# Exploring a minibinder's interface with a Bosea cupin

The target is a cupin type-2 domain-containing protein from unclassified Bosea: MTGGDGIAETTSSARVTGRVDVTATPESENSGLAARMTFHPGARTDWHTYPAGQTLLVIEGLGRAQRGDGAIEPMQPGDAIWFEPGERRWFGASPEHSIALLVLAESGSDDDVVWLESVDDADYHAN

The starting design is an 87-residue helical minibinder: SLREAYARANKESIRFYYDEVFPRFLAVPNPTAEMEALVDKIHLILLKMSVLSRRIQRTGSKRAMKRFDKLLGKYNDAADKLIDLLN

Predicted complex (target, then binder):
Amino acid sequence: MTGGDGIAETTSSARVTGRVDVTATPESENSGLAARMTFHPGARTDWHTYPAGQTLLVIEGLGRAQRGDGAIEPMQPGDAIWFEPGERRWFGASPEHSIALLVLAESGSDDDVVWLESVDDADYHAN
Amino acid sequence: SLREAYARANKESIRFYYDEVFPRFLAVPNPTAEMEALVDKIHLILLKMSVLSRRIQRTGSKRAMKRFDKLLGKYNDAADKLIDLLN
Repeated sequence: MTGGDGIAETTSSARVTGRVDVTATPESENSGLAARMTFHPGARTDWHTYPAGQTLLVIEGLGRAQRGDGAIEPMQPGDAIWFEPGERRWFGASPEHSIALLVLAESGSDDDVVWLESVDDADYHAN
Repeated sequence: SLREAYARANKESIRFYYDEVFPRFLAVPNPTAEMEALVDKIHLILLKMSVLSRRIQRTGSKRAMKRFDKLLGKYNDAADKLIDLLN
């Protein structure tokens, strides 16, 4: 899917590889931003950090994620994934299946994200 | 321990929903707006419960426990309503 049909999408494709649909869901009870993200097969974020805790809930599909010094970890429906403040991470869909996620950052804003390098195909497909 | 009980409750709520409820919703050919709203609500509640469960595990926060208990009640109510609509 090209672009954001019915979503409040940014045009910054430099922060993702592939197609990602984003719907922001303001969440006042937690002081954080909740968003629903759908990654098309093969799509993923660049490496990034965030200065607060971040939690993903996998709604549907199959995905993969990686933390700084770790192996790629699969994601499946019902998984809840926590990233620590300052921890390098990327996440996205599996090569053959989309993934739909809910994302909640515990505080802060998108402006606090520190974007790092992209995840090229060789690294995305690494064991 | 009490912290472990909250972690278990969170995992069991997610497991029950994904094993027993969500597949039935996905099988409905023309879900109603009420069904769709309940599903959206449940997903947000489960996300919030997961955040609180981790906070409880890390800190033992009594405030987080109280918030988790309230959310678990809202989850059960929403799941029960959705199950009734699916029957």

The target site spans strands bearing Thr55, Leu57, Ile59, Gly78, Trp82, Leu102 and Leu104, along with the acidic Glu27, Glu29, Glu60, Glu84 and Glu106. The binder meets it mainly through helices 1 and 2.

All structures and binding changes here are computed predictions, unconfirmed by measurement. Each variant makes one replacement in the running best, which begins as the starting design.

## Opposite target Glu29 and Glu60

Q: Binder Arg67, on helix 3, forms a salt bridge with target Glu29. Does Arg67Lys give the target a stronger partner?

A: No, a roughly equivalent one is predicted, so the starting design stays. Lysine makes no lasting target contact, which suggests the bridge contributes little.

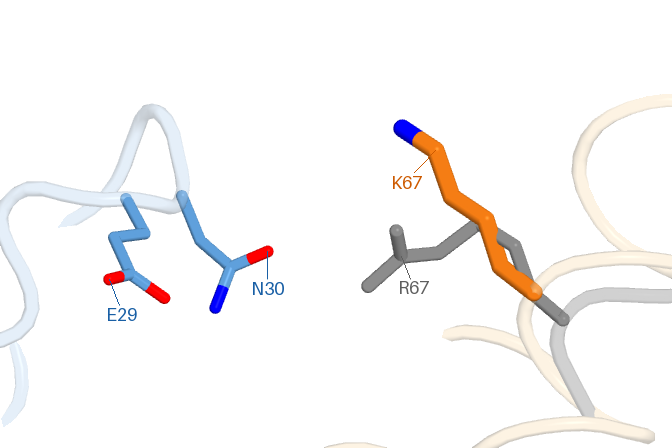
Arg67Lys near target Glu29 and Asn30, with the old side chain gray, the new one orange and target residues blue. These views use one predicted model apiece and draw its polar contacts as dashes; the discussion ignores those that don't recur across predictions.

Q: Binder Phe22, on helix 1, rests against target Glu60. What does Phe22Arg mean for target engagement?

A: Much stronger engagement is predicted, and this variant becomes the running best. Arg22 hydrogen-bonds to the backbone of target Ile59. A positively charged hydrogen-bond donor probably suits this acidic spot better than an aromatic ring does.

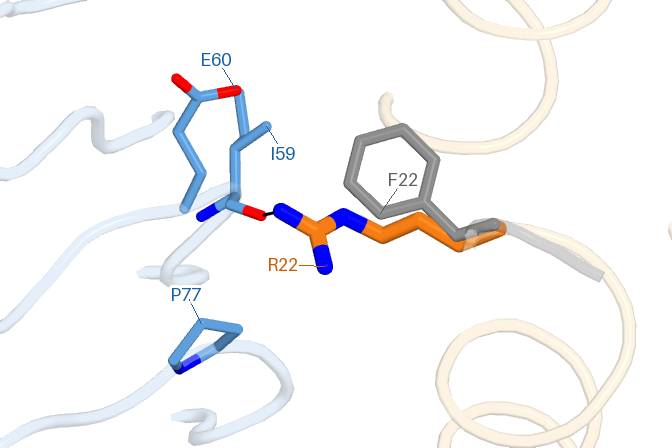
Phe22Arg beside target Ile59, Glu60 and Pro77.

## Helices 1 and 2 across the strands

Q: Binder Leu44, on helix 2, grazes target Glu27, Ala34 and Leu102. Tighter or looser binding after Leu44Ala?

A: Much looser, in the prediction, so leucine stays. Alanine retains only a faint contact with target Leu102. Leucine's bulk may fill space or support the binder's fold, though its light contacts hardly explain so large a loss.

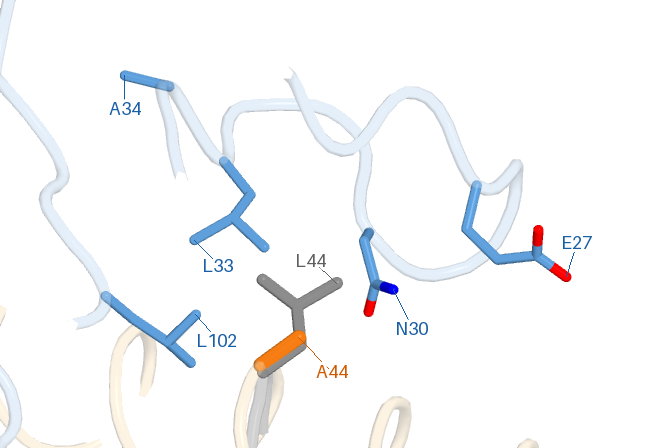
Leu44Ala among target Glu27, Asn30, Leu33, Ala34 and Leu102.

Q: Binder Ser50, on helix 2, brushes target Thr55 and Ala80. Does Ser50Ala make a stronger partner than the running best?

A: No, the two are modelled as comparable, and serine remains. Alanine brushes the same residues, so the hydroxyl seems to matter little.

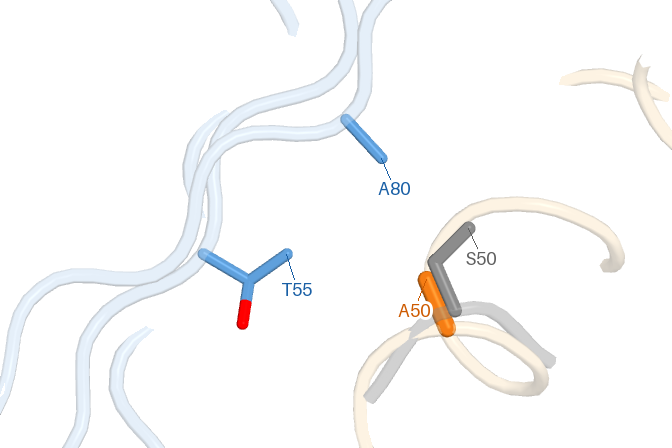
Ser50Ala opposite target Thr55 and Ala80.

Q: Binder Ile14, on helix 1, sits against target Gly78. How does Ile14Val affect engagement?

A: Far weaker engagement is predicted, so isoleucine is kept. Valine still meets target Gly78, and binder Lys48 gains contact with target Glu27. Glycine has no side chain, so isoleucine's extra carbon may be needed for a snug fit, but the contacts alone do not account for the drop.

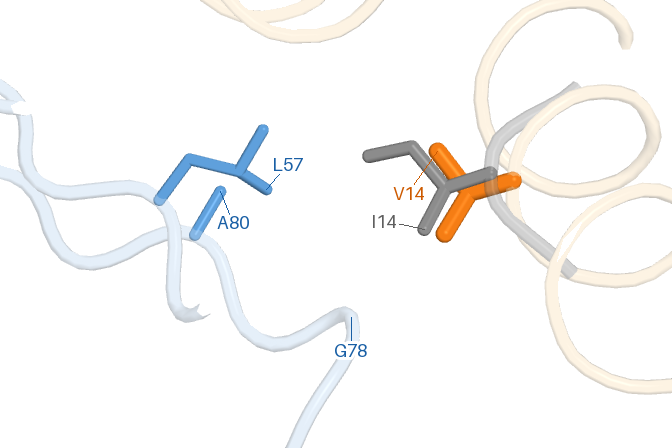
Ile14Val with target Leu57, Gly78 and Ala80.

Q: Binder Arg54, on helix 2, lies against target Trp82 and forms a salt bridge with target Glu84. Tighter or looser after Arg54Leu?

A: Computed binding is much looser, and arginine stays. Leucine loses the bridge and only skims target Thr55, Ala80 and Trp82, while binder Val51 parts from target Glu106. Binder Tyr18 gains a hydrogen bond to the target's Ile59 backbone, and binder Lys48 and Arg58 meet target Glu27 and Trp82, respectively. Despite these gains, a branched, nonpolar side chain appears to fit poorly beside the tryptophan and its acidic neighbour.

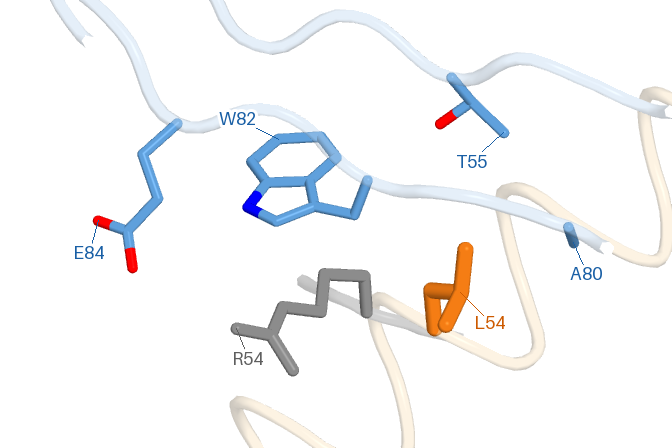
Arg54Leu near target Thr55, Ala80, Trp82 and Glu84.

Q: Binder Tyr18, on helix 1, hydrogen-bonds to the target's Val58 backbone and leans on its Pro77 and Gly78. Is Tyr18Phe a stronger partner?

A: Yes, a stronger one is predicted, and the running best now carries both Phe18 and Arg22. The hydrogen bond goes, but the ring contacts target Ile59 as well as Pro77 and Gly78. Without a hydroxyl to position and strip of water, it may settle more easily on this largely nonpolar patch.

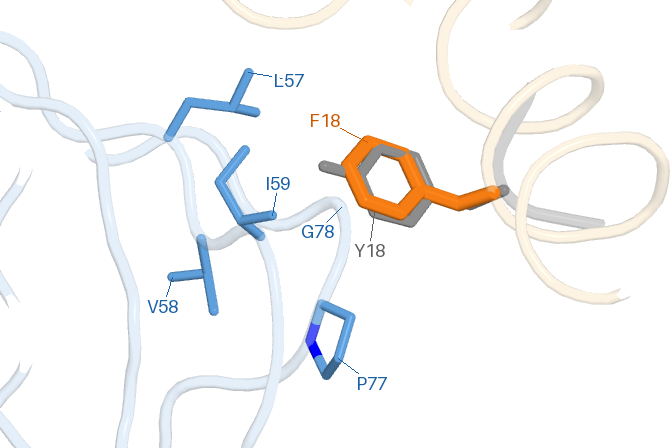
Tyr18Phe against target Leu57, Val58, Ile59, Pro77 and Gly78.

## Helix 3 beside a target loop

Q: Binder Arg67 now just grazes target Asn30. What does Arg67Lys do to engagement in this setting?

A: Little change is predicted, and arginine remains. Lysine again finds no persistent partner, consistent with a peripheral position.

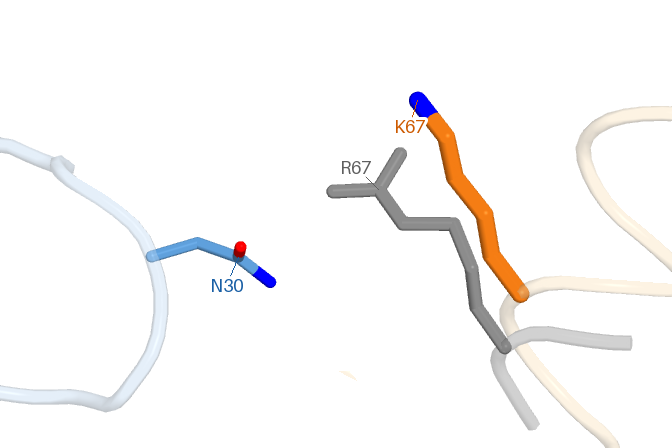
Arg67Lys beside target Asn30.

## Along helix 1

Q: Binder Phe18 covers target Ile59, Pro77 and Gly78. Tighter or looser after Phe18Ala?

A: Looser, as modelled, so phenylalanine stays. Alanine contacts only target Ile59, and the binder shifts position. Binder Lys11 gains a salt bridge with target Asp79, while binder Ile14 and Tyr17 meet target Leu57 and Ile59, respectively. However, binder His43 leaves target Ile59, and binder Leu47 and Val51 leave target Thr55. The ring probably helps seat both helices.

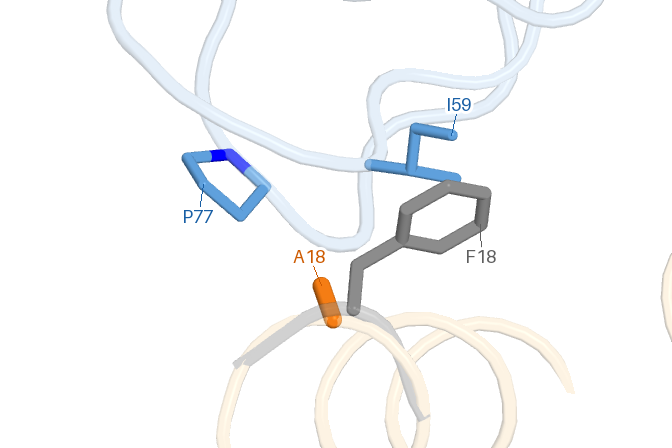
Phe18Ala near target Ile59 and Pro77, with the old binder laid onto the new pose.

Q: Binder Ala9 has no lasting contact with the target. Does Ala9Ile make a stronger partner?

A: No, a similar one is expected, and alanine is kept. Isoleucine also fails to engage the target, so its extra bulk presumably adds nothing to the interface.

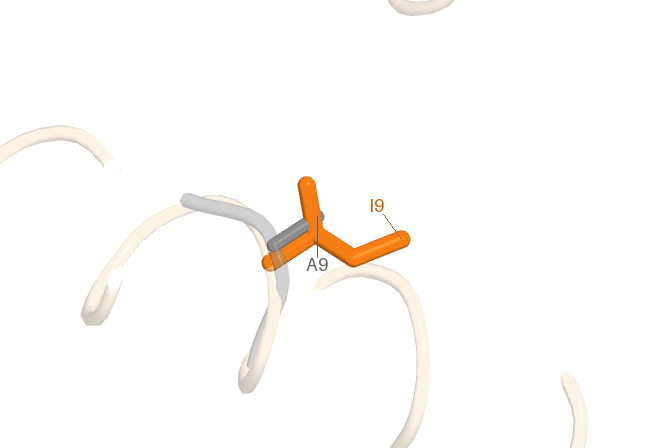
Ala9Ile, with no target residue close enough to draw.

Q: Binder Leu26 lightly contacts target Glu60. What follows for engagement from Leu26Lys?

A: Predicted engagement is about the same, so leucine remains. Lysine does form a salt bridge with target Glu60, but the cost of ordering and desolvating the charged groups may cancel the benefit.

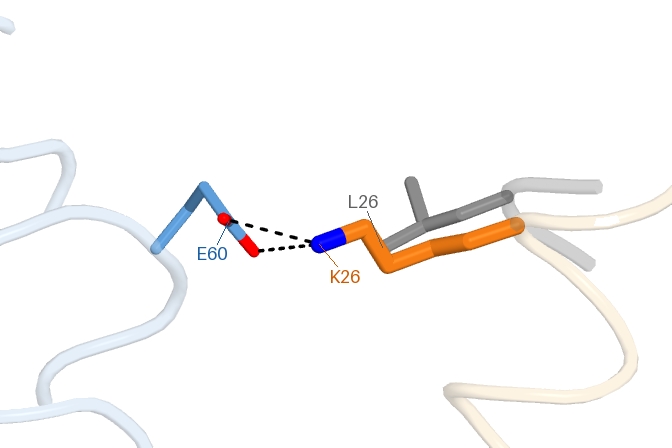
Leu26Lys next to target Glu60.

## Along helix 2

Q: Binder Arg58 forms a salt bridge with target Glu84. Tighter or looser after Arg58Lys?

A: Neither, really, in the prediction, and arginine stays. Lysine preserves the bridge, suggesting that either positive side chain serves.

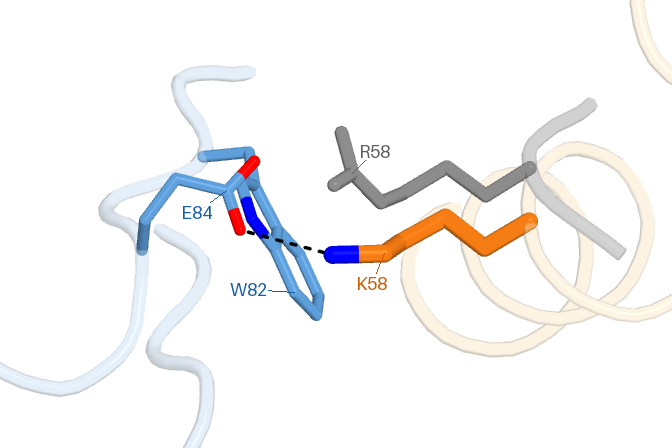
Arg58Lys with target Trp82 and Glu84.

Q: Binder Leu44 now rests on target Glu27. Does Leu44Met offer the target a stronger partner?

A: No, it is computed to be about equivalent, so leucine is retained. Methionine contacts target Ala34 instead. It probably supplies the bulk that alanine lacks at this position.

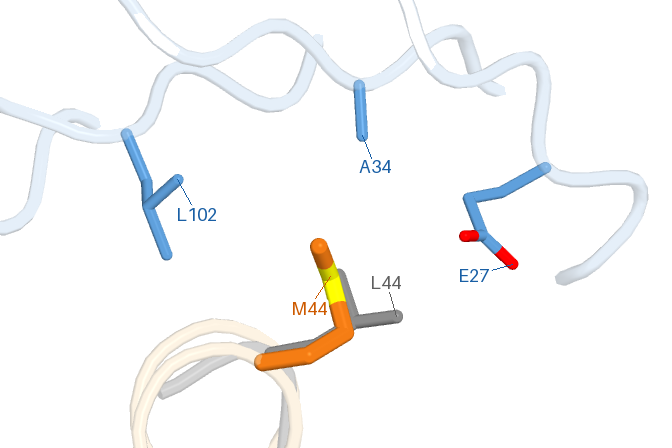
Leu44Met among target Glu27, Ala34 and Leu102.

Q: Binder Arg54 still lies against target Trp82 and pairs with target Glu84. How does Arg54Gln change engagement?

A: Hardly at all, according to the prediction, and arginine remains. Glutamine loses the bridge but keeps the tryptophan contact, while binder Arg58 gains a salt bridge with target Glu106. Set beside the leucine variant, this suggests that a polar side chain lying against target Trp82 matters more than charge, although the new bridge may compensate.

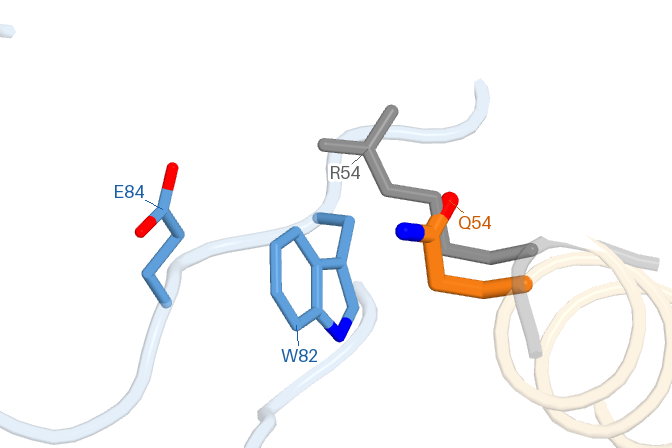
Arg54Gln beside target Trp82 and Glu84.

Q: With binder Leu44 against target Glu27, does Leu44Ile give a stronger partner?

A: No, a comparable one is predicted, leaving the running best unchanged. Isoleucine meets target Thr25 instead. Size seems to count for more here than exact shape or contact partner.

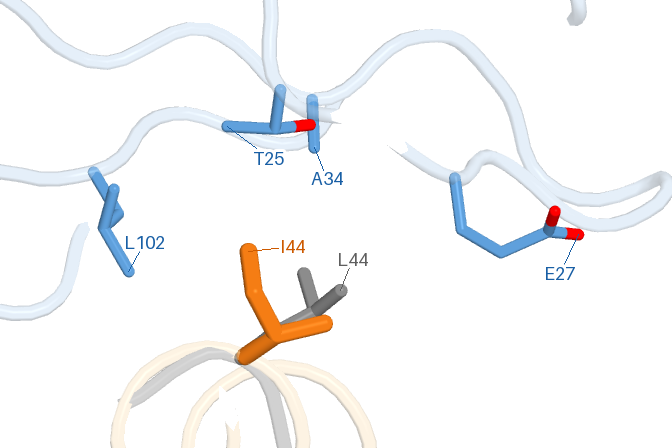
Leu44Ile near target Thr25, Glu27, Ala34 and Leu102.

## The patch around target Pro77

Q: Binder Phe18 spans target Ile59, Pro77 and Gly78. What is the consequence of Phe18Gln for engagement?

A: Far weaker engagement is predicted, so phenylalanine stays. Glutamine keeps target Pro77 and Gly78 but loses Ile59, while binder His43 gains contact with target Leu102. A polar amide is probably a poor substitute for a ring on this surface.

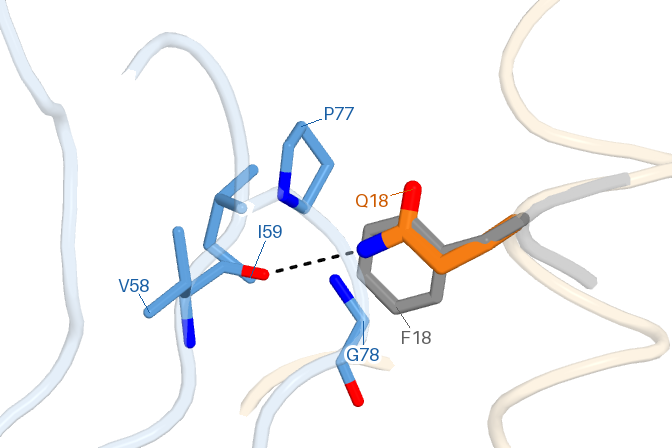
Phe18Gln against target Val58, Ile59, Pro77 and Gly78.

## The whole interface

The overall best carries Phe22Arg and Tyr18Phe and is predicted to bind far better than the start: SLREAYARANKESIRFYFDEVRPRFLAVPNPTAEMEALVDKIHLILLKMSVLSRRIQRTGSKRAMKRFDKLLGKYNDAADKLIDLLN

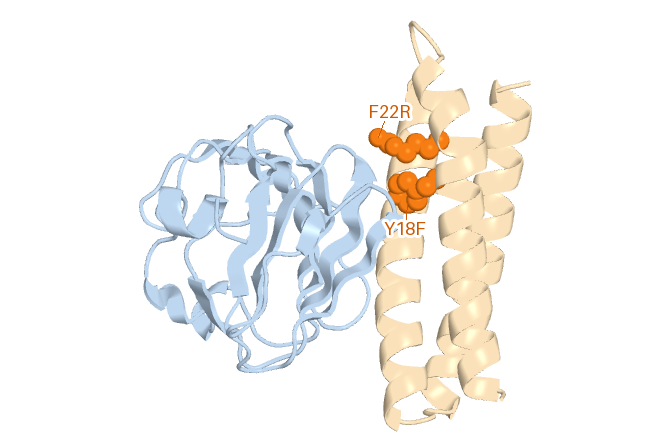
The final complex, with the target pale blue, the binder pale orange and the changed side chains, Phe18 and Arg22, as orange spheres.

On binder helix 1, the predictions favor isoleucine at 14 against target Gly78, and phenylalanine at 18 over target Ile59, Pro77 and Gly78. At 22 they favor arginine, which in the confidently modelled final interface bonds to the target's Ile59 backbone and pairs with its Glu60.

On helix 2, they favor a bulky nonpolar side chain at 44, and arginine or glutamine at 54 against target Trp82. Binder Leu47 and Val51 cover the strands around target Thr55 and Leu104, though no variant tests them. Salt bridges alone are a poor guide, since gaining one at binder position 26 or losing one at 67 leaves predicted binding about the same.

The predictions argue against shrinking binder positions 14 or 44, removing the ring at 18, or placing leucine at 54.